Q: The target is general odorant-binding protein 19d from Dryophthorinae: MKGIFVLCCVLVLSSADMTPEQRTKMFNFQNQCMQETGATDEMIMRAFGGDFPDTPVFKEHLVCVGKKGGVIDEQGNYHQEILKKGLMMFVNDEPRVDAMLDKCHVVMETTQDTAYHMAKCLYEEHFGM

The starting minibinder is: SIEETKALIRFVKRHLVVVKELVRETEAAGSNPFRERQLKAVKAMMEEQLAHLEEELAALQAQ

Structure prediction before any mutation:
Amino acid sequence: MKGIFVLCCVLVLSSADMTPEQRTKMFNFQNQCMQETGATDEMIMRAFGGDFPDTPVFKEHLVCVGKKGGVIDEQGNYHQEILKKGLMMFVNDEPRVDAMLDKCHVVMETTQDTAYHMAKCLYEEHFGM
Amino acid sequence: SIEETKALIRFVKRHLVVVKELVRETEAAGSNPFRERQLKAVKAMMEEQLAHLEEELAALQAQ
């Protein structure tokens, strides 16, 4: 469950596999991170609509949620196995999940930029943008 | 707890205000059907979650 929270900020919607209790946990992580980073309700809701703000605050928010969800460690490295397990909750097709991760897991200069690219890339791959 | 549930209800209601405005703006613009569809799905999910939290609160208060 931990791995889905980072991506679930922007992938969760309409998933039949997400229970109300799991959504509550995700919302608690979101709320905590919004307080820590200054991310706004508008930034988050725009991202759910596919409009990813290219700003330091939003990127910090993605890292914060990723750490709380256990997908990103304290050194800023992704736990590939946790991330894959989280994606499998929404994309029940292991070869497709592997392909999405191969495309979208691109290490950038900072954890913030890596998280932004990852989130945007996975969202676009999942929804066919 | 009752207080934690109330806090989550406030959180969801706050986000609903924002997403409803974004839905209205996207509908008025009429230029991005994908974004409109995604935002409507978010709104529906949050409305469902709000109903769940309100039922949970009522159950806790009846104990």
């Amino acid at each position: 469950m931990k791995g889905i929270f980072v991506l679930c900020c922007v992938l969760v919607l309409s998933s039949a596999d997400m229970t109300p209790e799991q959504r509550t946990k995700m919302f608690n992580f979101q709320n905590q991170c919004m307080q820590e980073t200054g991310a706004t309700d508008e930034m988050i809701m725009r991202a759910f609509g596919g409009d990813f703000p290219d700003t330091p605050v939003f990127k910090e928010h993605l890292v914060c949620v990723g750490k709380k969800g256990g997908v990103i460690d304290e050194q800023g490295n992704y736990h590939q196995e946790i991330l894959k397990k989280g994606l499998m909750m929404f994309v029940n097709d292991e070869p497709r999940v592997d392909a999405m991760l191969d495309k979208c897991h691109v290490v950038m200069e900072t954890t913030q930029d890596t998280a932004y690219h990852m989130a945007k890339c996975l969202y676009e791959e999942h929804f066919g943008m | 707890s009752i207080e934690e549930t109330k806090a989550l209800i406030r959180f969801v209601k706050r986000h609903l205000v924002v997403v409803k405005e974004l839905v209205r703006e996207t509908e008025a613009a009429g230029s991005n059907p994908f974004r409109e569809r995604q935002l409507k799905a978010v709104k529906a999910m949050m409305e469902e979650q709000l109903a769940h939290l309100e039922e949970e609160l009522a159950a806790l208060q009846a104990q």

Where do they meet?

A: The binder's two helices cover a mostly helical site. Target F27, M45 and F48 offer a hydrophobic surface, bordered by charged R23, D41, E42 and R46, with Y123, F127 and M129 to one side. All structures and binding outcomes here come from prediction rather than experiment.

Q: Taking the start as the incumbent, what does H15->P do?

A: This mutant is expected to be a far weaker binder. In the first helix, H15 rests against target M34 and M45 and hydrogen-bonds to D41. Proline cannot make that bond and probably disrupts the helix, though the mutant cannot be placed reliably on the target.

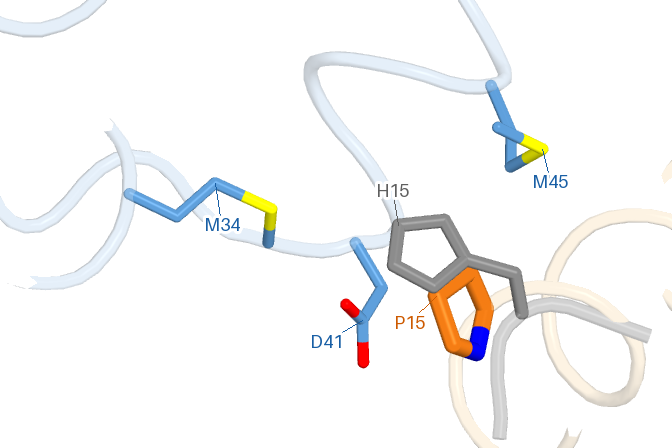
H15->P is overlaid on the incumbent's pose, with the old side chain gray, the new one orange, and target M34, D41 and M45 blue. Each close-up shows one of several predicted models, with close polar atoms joined by dashes; the text follows the consensus of the predictions, so the two can differ.

Q: And V42->T, in the second helix?

A: The predicted effect is positive, and this becomes the incumbent. Both side chains lie against target F48. Threonine keeps valine's branched shape while introducing a hydroxyl, but the contacts do not explain the gain.

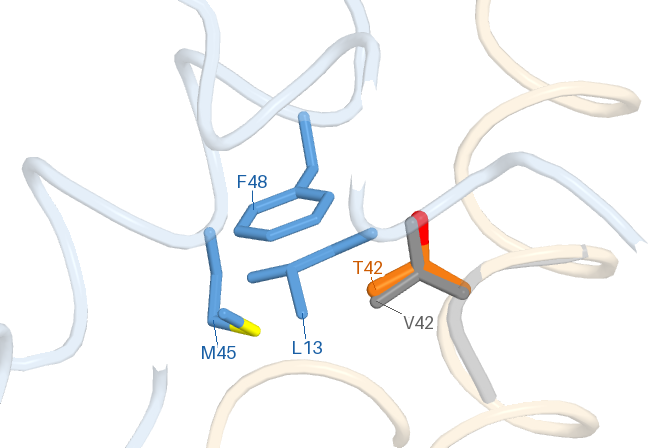
V42->T is shown with target L13, M45 and F48.

Q: What about R14->I/H15->S?

A: It scores far below the incumbent. Isoleucine gives up the salt bridge to target D41, while serine still hydrogen-bonds to D41 but no longer reaches M34. Lost charge pairing and lost bulk may both matter.

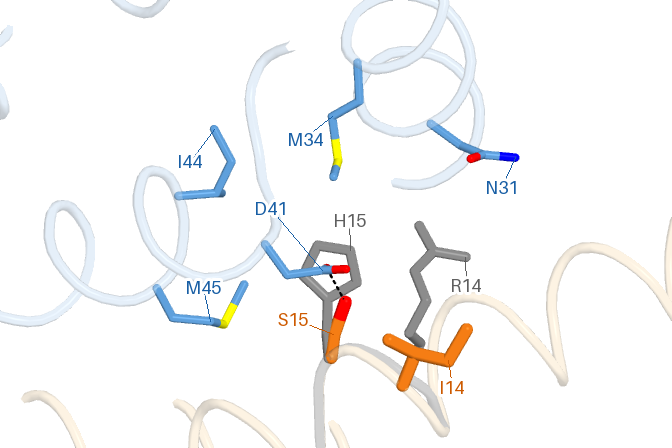
R14->I/H15->S appears with target M34, D41 and M45.

Q: How does Q38->W fare?

A: It is predicted to be very harmful. Glutamine touches target G49 and F127 and hydrogen-bonds to Y123. Tryptophan also reaches target V12 and F48, but that bond disappears and binder F34 leaves Y123. The large ring may unsettle the local fit despite touching more residues.

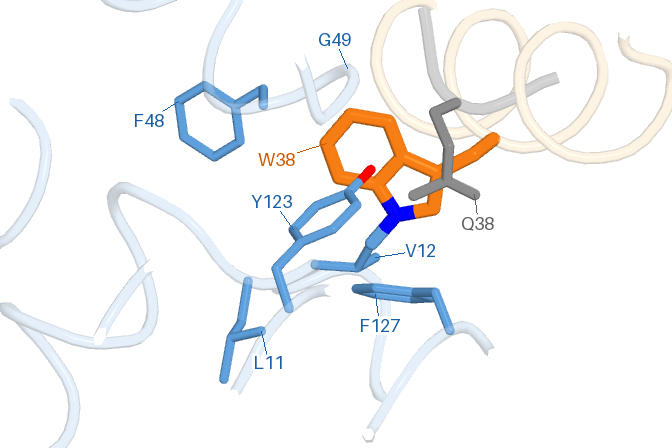
Q38->W is drawn with target V12, F48, G49, Y123 and F127.

Q: And H15->N/Q38->I?

A: The predicted effect is strongly negative. Asparagine retains only target M45 and isoleucine only F127, so the hydrogen bonds to D41 and Y123 both vanish. Shorter side chains plausibly fall short of their partners, though neither swap is isolated.

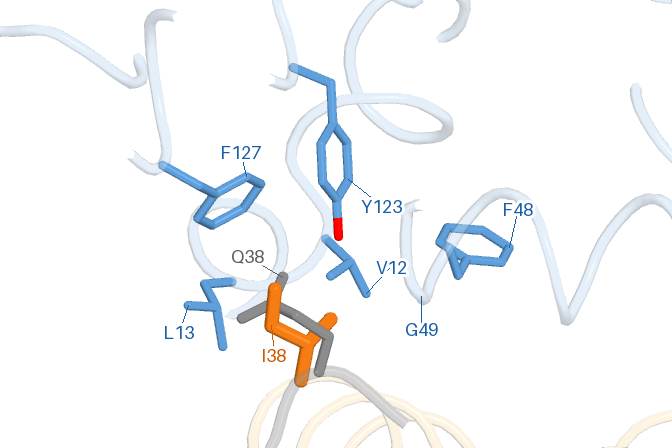
Q38->I is shown with target G49, Y123 and F127.

Q: What happens with L22->E/R35->K?

A: This is expected to be a weaker binder. L22 lies against target M45 and R46, whereas glutamate only grazes M45. Lysine likewise keeps little of arginine's contact with target G49. A carboxylate is probably a poor replacement for leucine beside a nonpolar methionine.

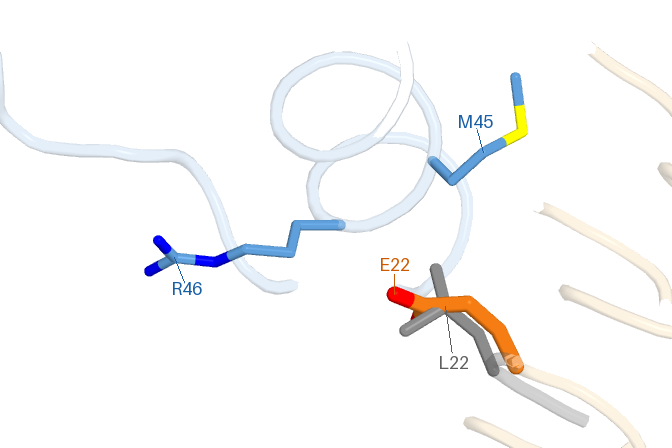
L22->E appears with target M45 and R46.

Q: What of V19->Y/L22->I?

A: The pair is predicted to be highly deleterious. Tyrosine meets target M45 as valine does, while isoleucine keeps M45 but trades R46 for E42. On the other helix, binder Q38 loses target G49 and Y123, suggesting that added bulk or altered branching shifts how the binder sits.

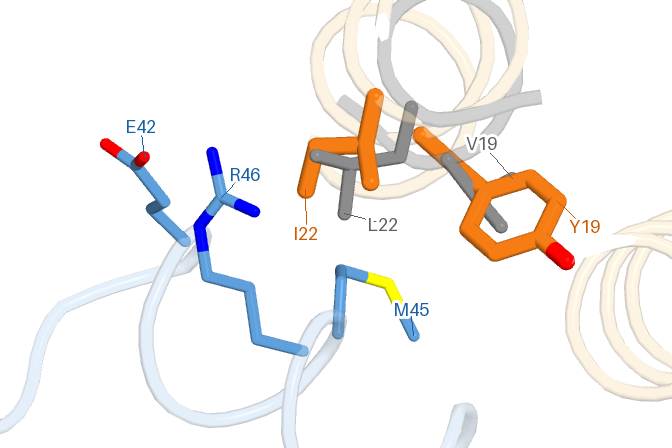
V19->Y/L22->I is drawn with target E42, M45 and R46.

Q: And V18->K/F34->V?

A: It scores below the incumbent. Lysine keeps valine's contacts with target D41, E42 and M45 and adds a salt bridge to E42. The smaller V34 loses target Y123 and F127, retaining M129, and binder Q38 loses its hydrogen bond. A new salt bridge does not guarantee a predicted gain.

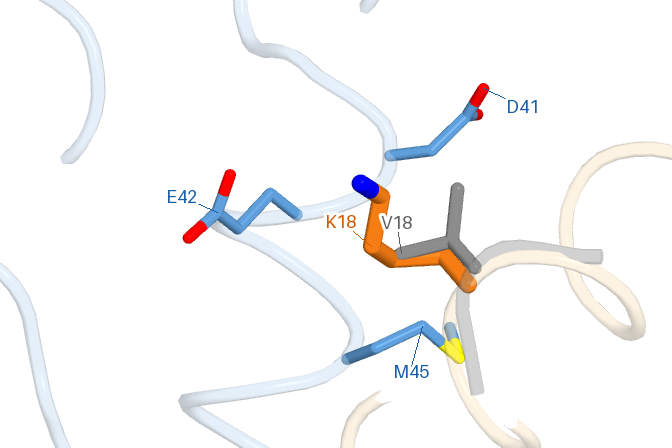
V18->K is shown with target D41, E42 and M45.

Q: What does R35->K do alone?

A: It is predicted to be neutral, so the incumbent stays. Lysine preserves the contact with target G49 and forms a salt bridge to D51. This points to L22->E as the likelier cost in the earlier pair.

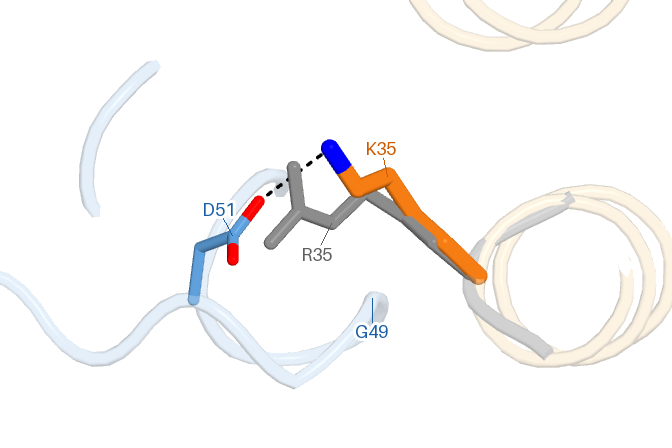
R35->K appears with target G49 and D51.

Q: How about Q49->R?

A: That mutant is expected to be a much weaker binder. Q49, in the second helix, nestles against target P20, R23 and F27, hydrogen-bonding to T24 and the P20 backbone. Arginine keeps only R23, bringing two positive charges together, so repulsion is a likely cause.

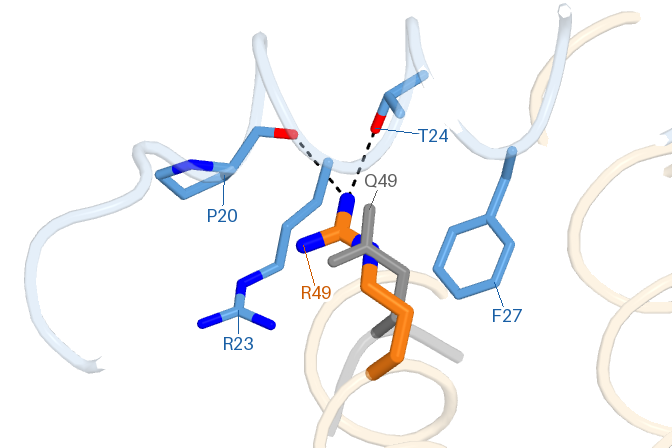
Q49->R is drawn with target P20, R23, T24 and F27.

Q: And R35->M?

A: It scores about level with the incumbent and is not kept. Methionine touches target G49, as arginine does, and also D51. Positive charge seems optional here.

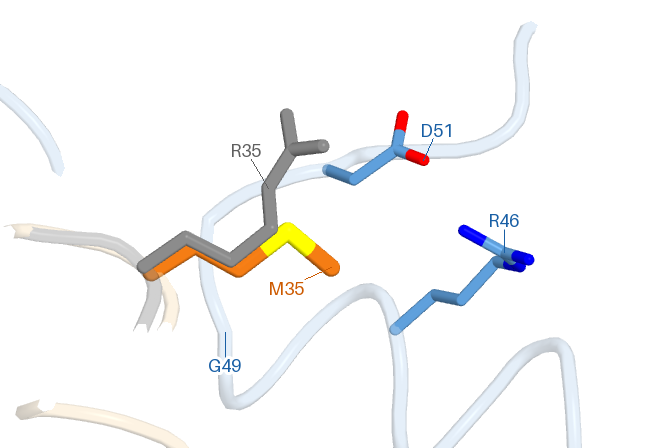
R35->M is shown with target R46, G49 and D51.

Q: What about V19->A?

A: The swap is predicted to be harmless, but is not carried forward. Valine rests on target M45, which alanine hardly reaches. Binder H15, V18 and L22 may cover that methionine well enough already.

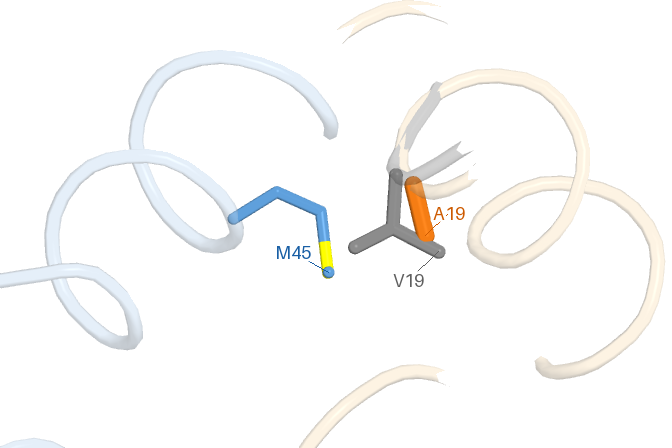
V19->A appears with target M45.

Q: How does L8->S/F34->V compare?

A: The predicted effect is negligible, leaving the incumbent in place. Leucine's packing against target F27 and N28 gives way to serine's faint contact with T24 and N28. V34 again holds only target M129, and binder Q38 again loses its bond to Y123. Those contacts look dispensable here, which casts suspicion on V18->K in the earlier pair.

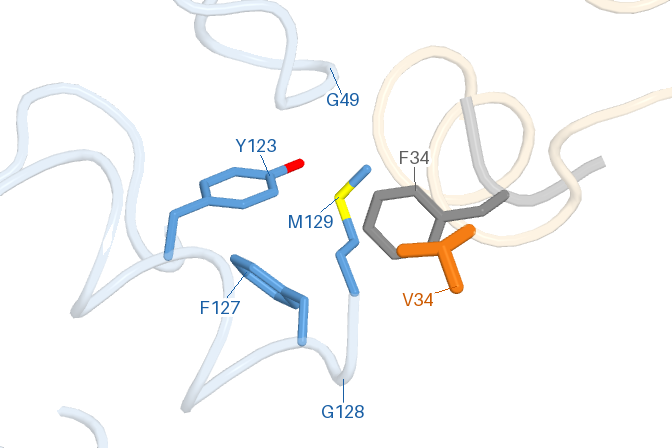
F34->V is drawn with target Y123, F127 and M129.

Q: And F11->L/L39->Y?

A: The pair is predicted to be beneficial and joins V42->T in the incumbent. L11 keeps target F27 and N31 but releases Q30, which now hydrogen-bonds to binder H15. Y39 retains target G49, leans on R46 and hydrogen-bonds to its backbone, which leucine's side chain cannot do. Binder R35 also gains a bond to the target's G49 backbone. These extra bonds may explain the gain, but neither swap can take sole credit.

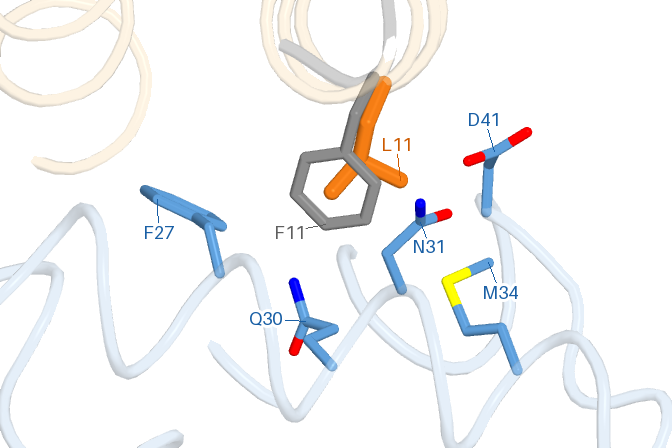
F11->L is shown with target F27, Q30 and N31.

Q: What does V19->A do on this background?

A: Again it is predicted to be neutral, and valine stays. Alanine gives up most of the contact with target M45, reinforcing the impression that this contact matters little.

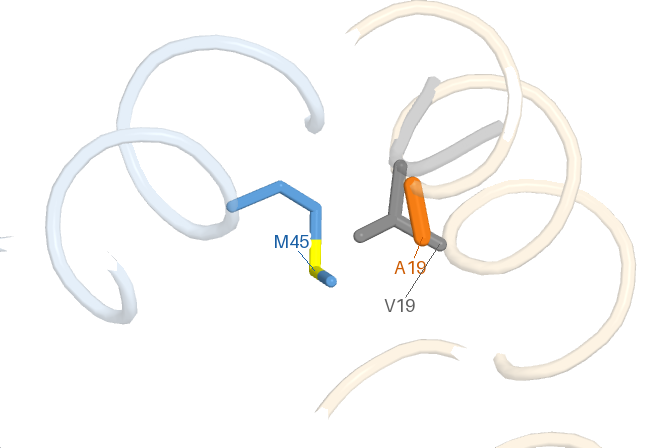
V19->A is drawn beside target M45.

Q: And M46->I/Q49->W?

A: It scores roughly the same as the incumbent and is not adopted. Isoleucine keeps target M45 but loses F27. Tryptophan spreads over target P20, R23, T24 and F27 without glutamine's hydrogen bonds, and binder E48 loses its salt bridge to R23. Broad, uncharged packing may compensate, although the swaps could also offset each other.

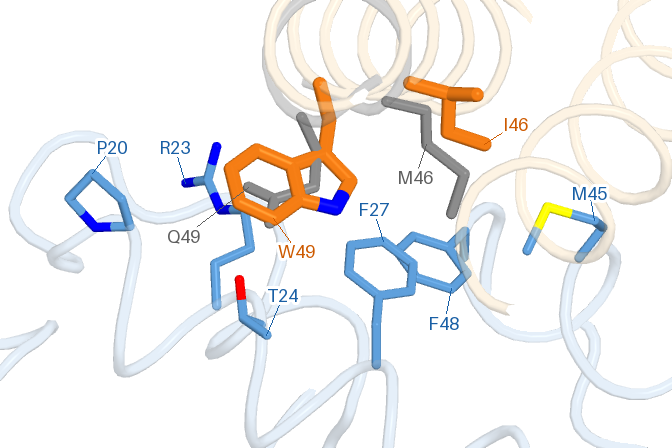
M46->I/Q49->W appears with target P20, R23, T24, F27 and M45.

Q: Which design is best overall?

A: The one carrying F11->L/L39->Y/V42->T, which has a confidently modelled interface and is expected to be a much stronger binder than the start: SIEETKALIRLVKRHLVVVKELVRETEAAGSNPFRERQYKATKAMMEEQLAHLEEELAALQAQ

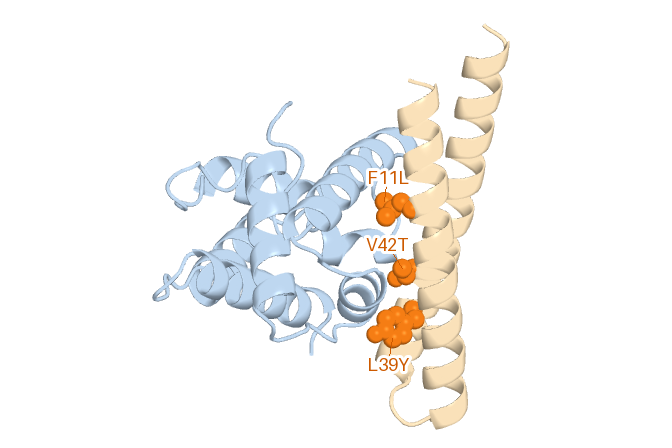
The whole complex shows the target in pale blue and the binder in pale orange, with F11->L/L39->Y/V42->T as orange spheres.

Q: What does this target want from a binder?

A: On the first helix, the predictions favor histidine at 15, bonding to target Q30 and D41, since every mutant replacing it scores far lower. Evidence from paired swaps also supports a positive R14 beside target D41, and nonpolar V18 and L22 over target M45.

On the second helix, they favor glutamine at 38 near target Y123, threonine at 42 against F48, and an uncharged residue at 49 beside R23. Tyrosine at 39, reaching the target's R46 backbone, is favored together with leucine at 11. Binder positions 8, 19, 34 and 35 appear to tolerate some change.

The predictions argue against proline at 15, tryptophan at 38 and arginine at 49. Less certainly, they disfavor lysine at 18, glutamate at 22, and a bulky ring at 19 combined with isoleucine at 22.